# Designing a minibinder for a STAS/SEC14 domain-containing protein

The target is a STAS/SEC14 domain-containing protein from unclassified Maricaulis.

Target sequence: MTYTVAYQSAHRSAELTHHEKVDLQEIHESRKELARVANANSTRGALINILDSEIVAAPVDIIDNVRGLIEELKPGCRLAFVAVPEAQEVISMVVTTVAHGHGAKVMGFADLDEARSWIRGASRPA

Starting binder: QTSEEAFAKFWSLIGEGRSAEEQLKELEKLVDEKEAYIDKVIAELKKKKDDDDDDDVEEKIKSKQRRKARDRQFLDAFKEDVARQ

Computed backbone of the complex, before any changes:
């Protein structure tokens, strides 16, 4: 279980990075820390980077975790989800759609720099 | 169409104000297409296993099968979530 949460002032973001296998305990703990850091620093966005991870938690728990995150983040905080195309596309599509349905300003990305740029205010590339 | 292009297209649709039900339909279509592609890849790997000395072909097949099953599990969980809303 390895994750980091960092405030990235240059990007106005709170950034969660997961590594290796990610179970229910890690998604629960990391959600709380991401929201705390984002809210404490009034960041423009929160970013979840799973590029170097395998999410092994049950799908229902992941969906519940996303709902909890949206409820904890300040209104208007952007949510960026960074995932590997093909290998992680379904989880990222589900997560972002759930977040969108709960009113979050959310977007999925394959590239960390694009996600950071979007949080700062850039339009999603076509 | 590459996975990166499909990935980017899916996110652009979120910005169009689509409902969760509409996005579920798009996701279901993408999962069905992905499964069909994975089945094709598995069929080619099975031909290669019969003709080839590649020791890891069987594990490649199992890996593809696990990913297919996992993707379906996510879709099913999302379908249940939408139905409860």
């Amino acid at each position: 279980m390895t994750y980091t949460v960092a405030y990235q002032s240059a990007h106005r973001s709170a950034e969660l990075t997961h590594h290796e296998k990610v179970d229910l305990q890690e998604i629960h703990e990391s959600r709380k820390e991401l929201a705390r850091v984002a809210n404490a620093n009034s960041t423009r966005g929160a970013l979840i980077n799973i590029l170097d991870s395998e999410i092994v938690a049950a799908p229902v728990d992941i969906i519940d975790n996303v709902r909890g995150l949206i409820e904890e983040l300040k209104p208007g905080c952007r949510l960026a989800f960074v995932a590997v195309p093909e290998a992680q596309e379904v989880i990222s599509m589900v997560v972002t759609t759930v977040a969108h349905g709960h009113g979050a300003k959310v977007m999925g990305f394959a590239d960390l720099d694009e996600a950071r740029s979007w949080i700062r205010g850039a339009s999603r590339p076509a | 169409q590459t996975s990166e292009e499909a990935f980017a297209k899916f996110w652009s649709l979120i910005g169009e104000g689509r409902s969760a039900e509409e996005q579920l339909k798009e996701l279901e279509k993408l999962v069905d297409e992905k499964e069909a592609y994975i089945d094709k890849v598995i069929a080619e790997l099975k031909k290669k296993k019969d003709d080839d000395d590649d020791d890891d072909v069987e594990e490649k097949i199992k890996s593809k099968q696990r990913r297919k099953a996992r993707d379906r599990q996510f879709l099913d969980a999302f379908k249940e979530d939408v139905a409860r809303q």

All structures and outcomes here are computed rather than measured, with each effect reflecting how a structure prediction model scores the interface.

## Helix 1 and the middle of helix 3

Q: What happens when the binder takes F to Y at position 7 and F to H at position 74?

A: The mutant is a far poorer predicted binder, so the starting design remains the running best. Binder F7, in helix 1, lies against target P85, E89, S92, F109 and A110, while binder F74, in helix 3, meets target P59, I62 and I91. Both replacements add polarity near nonpolar side chains, which may be costly, but the mutant cannot be placed reliably on the target.

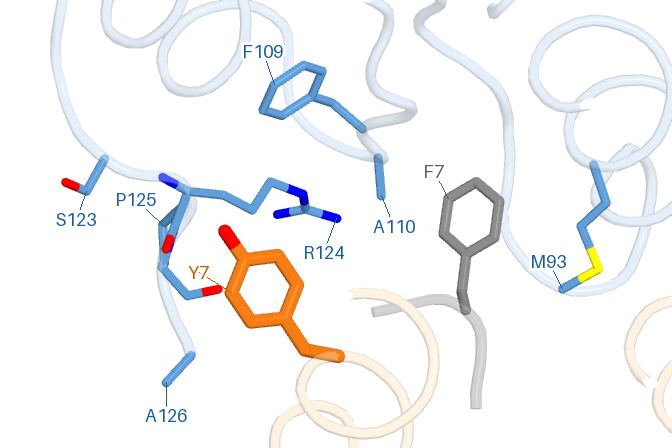
F to Y at position 7, overlaid on the earlier pose near target M93, F109 and A110, with the old side chain gray, the new one orange and target residues blue. Dashes in these pictures mark polar contacts in a single prediction; some don't hold up in repeat predictions, and the text doesn't count them.

Q: How about A to G at position 8 with R to Y at position 18?

A: Predicted binding is essentially unchanged, and neither replacement is kept. Binder A8 only grazes target R124, and glycine makes no lasting contact. Binder loop position 18 just brushes target H100 with either side chain, so both sites appear peripheral.

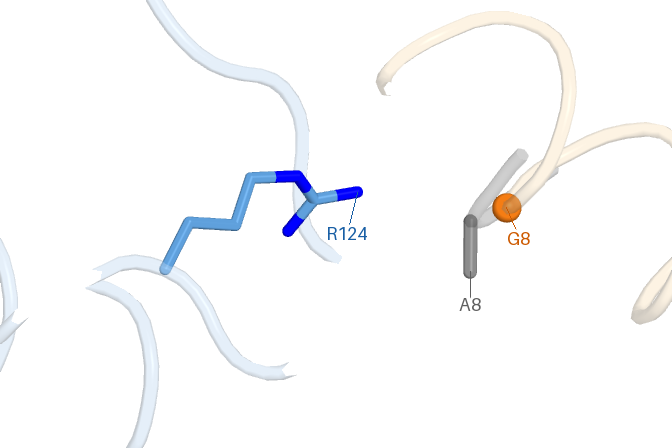
A to G at position 8, with target R124.

Q: What comes of F to W at position 74 and F to S at position 78?

A: This pair is expected to reduce affinity sharply and is dropped. Binder F74 and F78 cover a hydrophobic stretch of the target, with F78 against target V94, T97 and V98. Tryptophan may crowd its site, and serine may leave nonpolar surface bare, but no dependable model of the complex emerges to separate these possibilities.

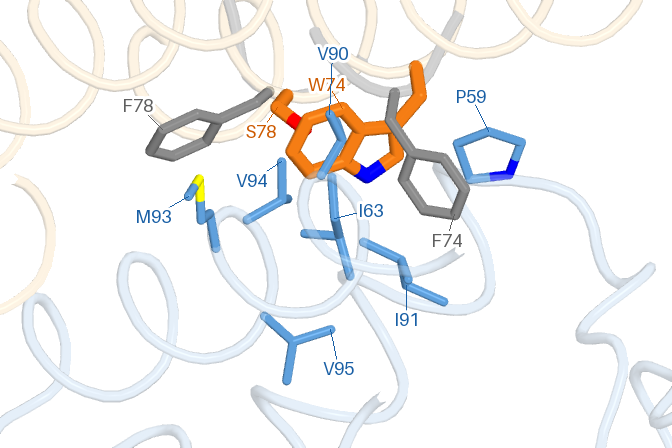
F to W at position 74 and F to S at position 78, overlaid on the earlier pose near target P59, I63, I91 and V94.

Q: And V to K at position 41 together with F to T at position 74?

A: The mutant is a better predicted binder and becomes the running best. Binder position 41, in helix 2, has no stable target contact before or after. Binder T74 retains target P59 and I91, gives up I62 and adds V90 and V94, while binder R70 and Q73 also settle against target P59. A compact side chain plausibly lets helix 3 sit closer, though the two replacements are not tested separately.

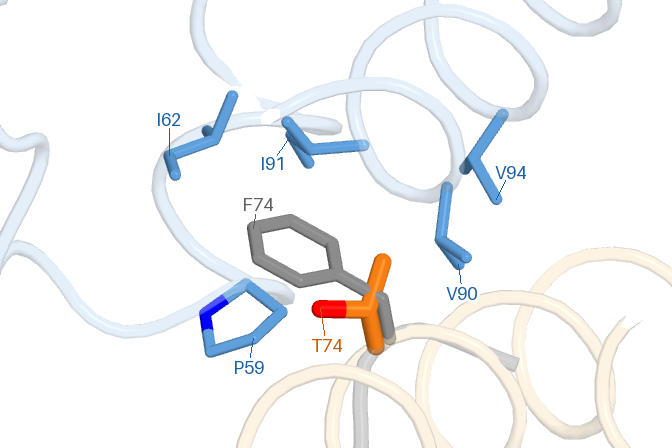
F to T at position 74, among target P59, I62, V90, I91 and V94.

## Along helix 3 and its neighbours

Q: What is the effect of D to I at position 71 and Q to M at position 73?

A: By the score, the mutant is far inferior, and it is set aside. In the running best, binder D71 rests on target V90 and binder Q73 on target P59. Hydrophobic replacements might seem natural beside those partners, yet the binding arrangement becomes uncertain, leaving no new contacts to explain the loss.

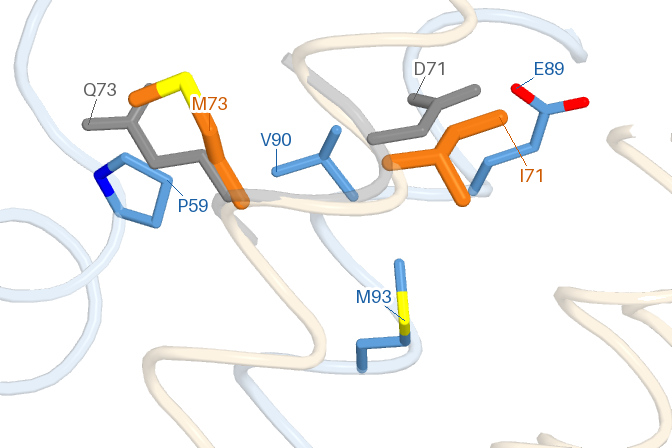
D to I at position 71 and Q to M at position 73, with target P59, E89, V90 and M93.

Q: How does the binder fare with Q to R at position 73 and Q to M at position 85?

A: A large reduction in affinity is expected, so the running best stands. Binder Q73 lies on target P59, whereas the binder's terminal Q85 hardly reaches target R67. That makes position 73 the likelier source of trouble, although the mutant has no trustworthy pose to confirm it.

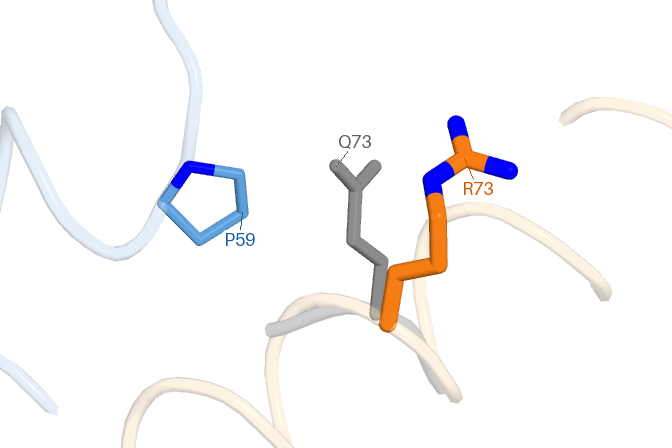
Q to R at position 73, overlaid on the earlier pose beside target P59.

Q: What follows from E to G at position 4 and D to Y at position 81?

A: These replacements are expected to enhance affinity, and both are carried forward. Binder D81 forms a salt bridge with target R67; Y81 instead lies against target I63 and V98 and hydrogen-bonds to target H102. Tyrosine seems suited to this mixed patch, offering both a ring and a polar tip. Binder position 4 goes from no stable contact to skimming target P85, so its share is unclear. Binder F7 also loses target G108 and F109.

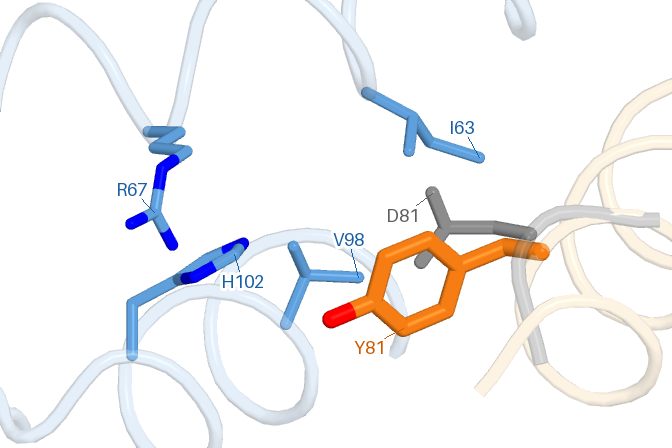
D to Y at position 81, with target I63, R67, V98 and H102.

Q: What about Y to M at position 37 with D to L at position 71?

A: The result is a poorer predicted binder, which is not kept. Binder L71 meets target V90 just as aspartate does, and binder M37 loses tyrosine's faint touch on target E86. Target E86 also loses its contact with binder S3 and its backbone hydrogen bond to binder K34. The added hydrophobicity brings no new partner, and the hold on E86 appears to loosen.

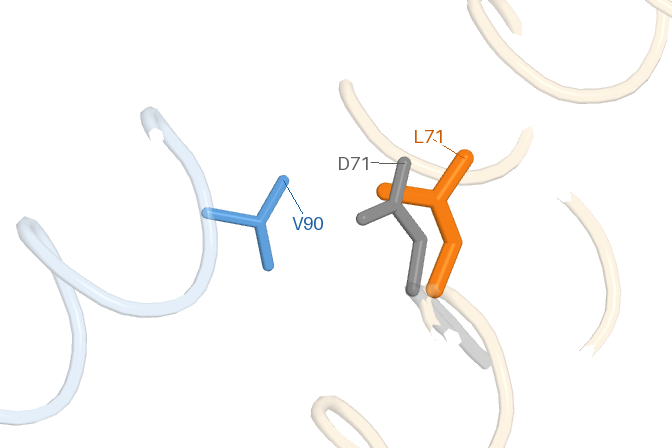
D to L at position 71, beside target V90.

## Helix 1 and the edges of the interface

Q: What do G to W at position 15 and Y to W at position 81 do?

A: The mutant is about level by the score, so the running best keeps G15 and Y81. Binder W15 reaches target T96, T97 and H100, where glycine offers almost no contact. Binder W81 preserves tyrosine's interactions and adds packing against target G101 and H102. However, binder S3 leaves target P85 and E86, and binder F7 leaves target S92, perhaps cancelling the gains.

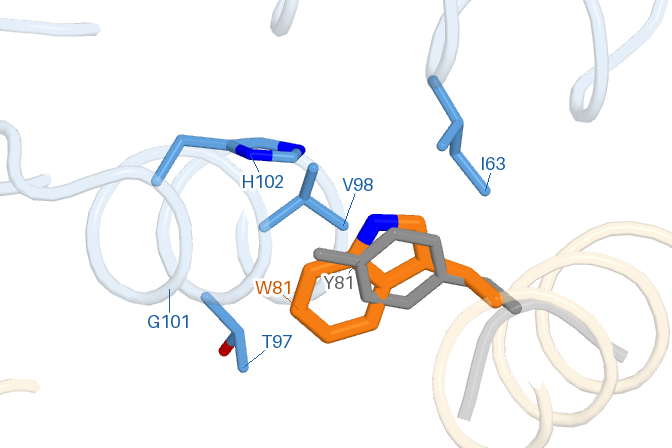
Y to W at position 81, with target I63, V98, G101 and H102.

Q: How does the design respond to F to Q at position 7 and R to I at position 67?

A: It is superior by the score, and this mutant becomes the running best. Binder F7 touches target P85, E89, S92 and M93, of which Q7 retains only M93. In helix 3, binder I67 keeps arginine's contact with target A87 and adds E86. Target E86 also gains a salt bridge with binder K64 and packing from binder K34, though it loses binder S3. A closer fit around E86 may outweigh the lost ring, but neither replacement can be credited alone.

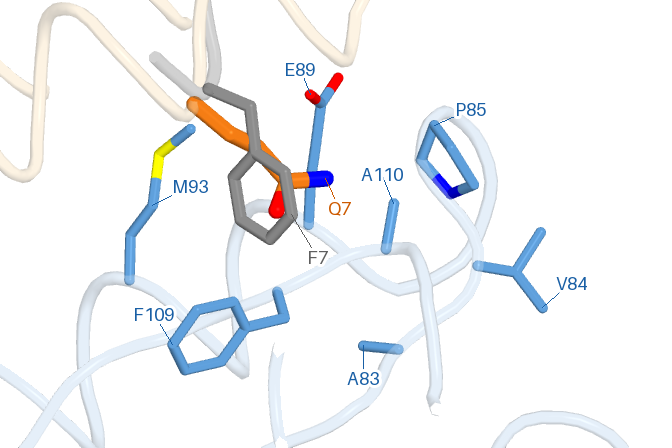
F to Q at position 7, near target P85, E89, M93 and F109.

Q: What results from A to R at position 6 and G to V at position 15?

A: The mutant is a better predicted binder, and both replacements join the running best. Binder A6 scarcely meets target M93, whereas R6 forms a salt bridge with target E89, a plausible source of the gain. Binder V15 makes a glancing contact with target H100 that glycine lacks. Binder W11 picks up target H100 and loses G108, while binder Q23 and L27 part from target T97 and M93, respectively.

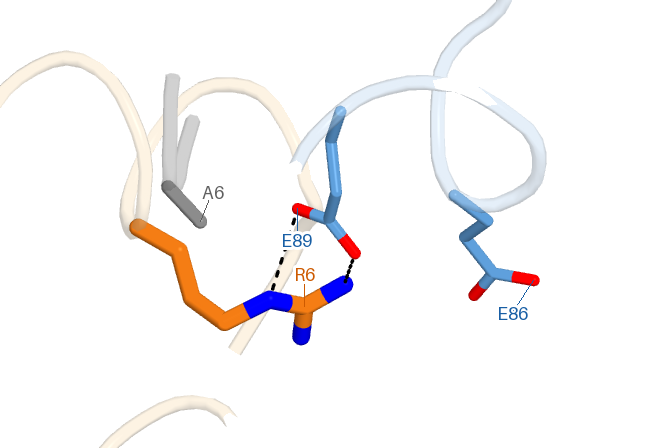
A to R at position 6, with target E86 and E89.

## Helix 3 beside target V90

Q: What happens with R to K at position 66 and D to N at position 71?

A: The pair is expected to reduce affinity and is not adopted. Binder K66 gains a salt bridge with target E54, where arginine has no lasting partner, and binder N71 stays on target V90. Yet hydrogen bonds disappear between binder S3 and target E89 and between binder K34 and the target E86 backbone. The new charge pair apparently does not compensate.

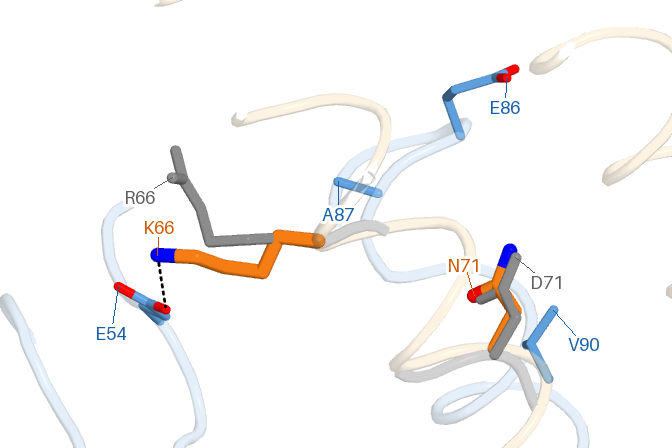
D to N at position 71 and R to K at position 66, with target E54, E86, A87 and V90.

Q: What if D to N at position 71 comes with Q to E at position 23?

A: This mutant is inferior by the score, leaving the running best in place. Binder E23 turns a marginal touch on target T97 into steady packing, and binder N71 still meets target V90. The binder shifts, however: its S3 loses target P85 and E89, and its Q7 loses target M93.

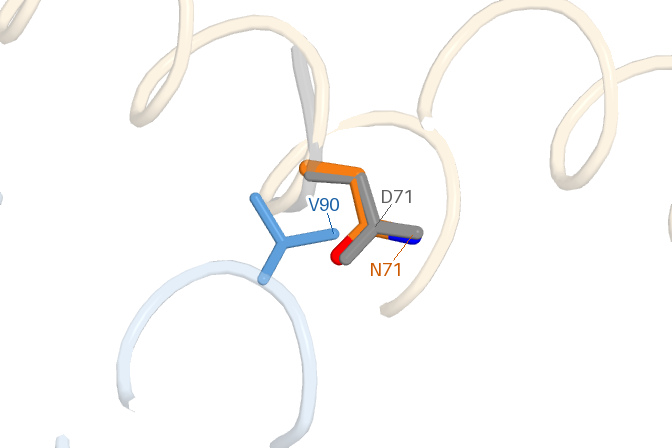
D to N at position 71, beside target V90.

Q: How does K to R at position 62 combine with D to N at position 71?

A: Together they give a poorer predicted binder, and neither is retained. Binder position 62 has no stable target contact in either form, and binder N71 keeps target V90. Helix 1 changes partners, with binder S3 trading target P85 and E89 for A110, and binder Q7 trading target E89 for G108. Because the replacement at 62 is conservative, suspicion falls on N71.

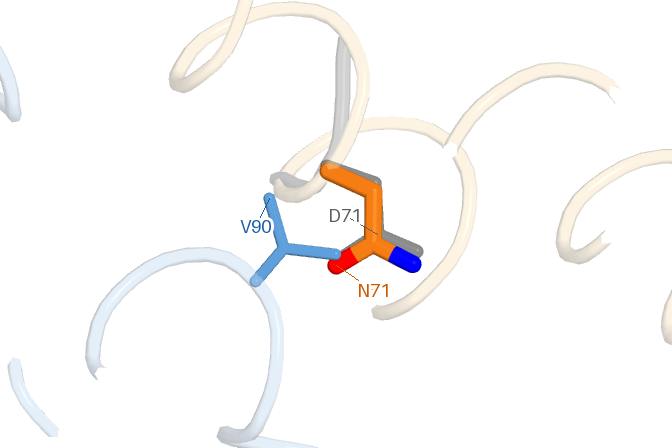
D to N at position 71, shown with target V90.

Q: And D to N at position 71 with Q to E at position 73?

A: Affinity is expected to fall, so the running best is unchanged. Binder N71 and E73 maintain the contacts with target V90 and P59, respectively, but binder S3 and Q7 both lose interactions with target E89. The pair preserves net charge, which suggests that a nearby acid cannot stand in for binder D71.

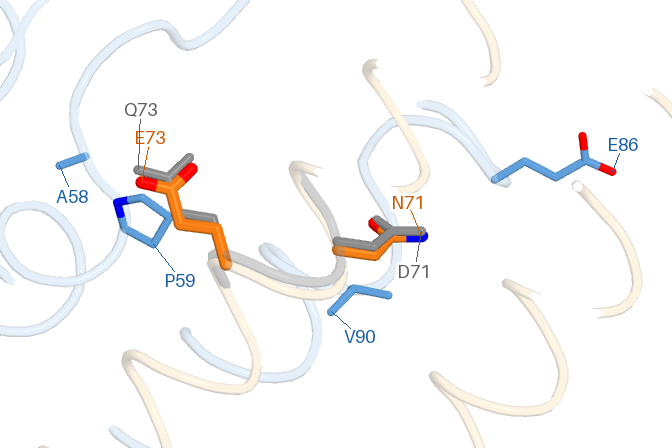
Q to E at position 73 and D to N at position 71, with target A58, P59, E86 and V90.

Q: What does K to A at position 25 do alongside D to N at position 71?

A: The mutant is inferior by the score and is discarded. Neither side chain at binder position 25 engages the target steadily, and binder N71 remains against target V90. Binder K34 loses its hold on target E86 and gains target V90, a contact it acquires in every N71 mutant. The charge of binder D71 may help orient that lysine, although the contacts do not establish this.

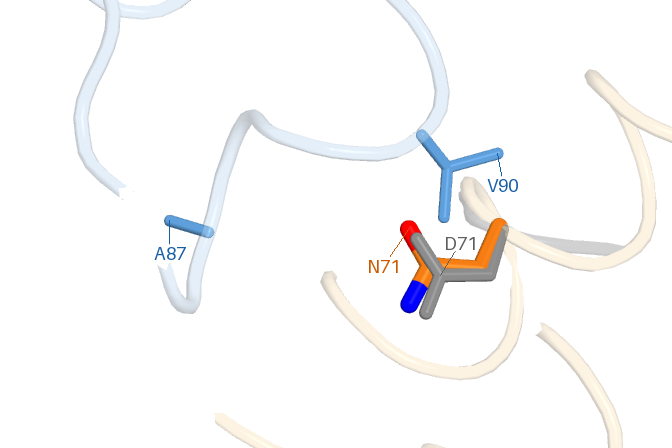
D to N at position 71, with target A87 and V90.

## The whole interface

The overall best design is: QTSGERQAKFWSLIVEGRSAEEQLKELEKLVDEKEAYIDKKIAELKKKKDDDDDDDVEEKIKSKQRIKARDRQTLDAFKEYVARQ

It is a far better predicted binder than the start, with a confidently modelled interface. It carries E to G at position 4, A to R at position 6, F to Q at position 7, G to V at position 15, V to K at position 41, R to I at position 67, F to T at position 74 and D to Y at position 81.

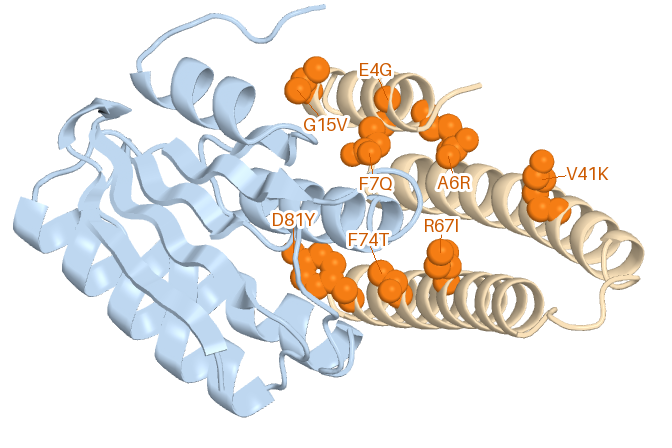
The final complex, with the target pale blue, the binder pale orange and side chains that differ from the start as orange spheres.

The predictions favor a binder whose helix 3 covers the target's hydrophobic surface. That means compact T74 against target P59, V90, I91 and V94, aromatic F78 against target V94, T97 and V98, and a hydrogen-bonding ring, Y or W, at position 81 beside target H102. On helix 1, binder F10, W11 and I14 cover target M93, T96, T97 and H100, though they are never varied.

Around the target's acidic E86 and E89, the favored design places basic R6 and K34 and polar S3 and Q7, with nonpolar I67 on target A87. The predictions also favor keeping binder D71 and Q73. They disfavor mutants carrying I, L or N at 71, M, R or E at 73, H or W at 74, Y at 7, or S at 78, although each is seen only alongside another replacement.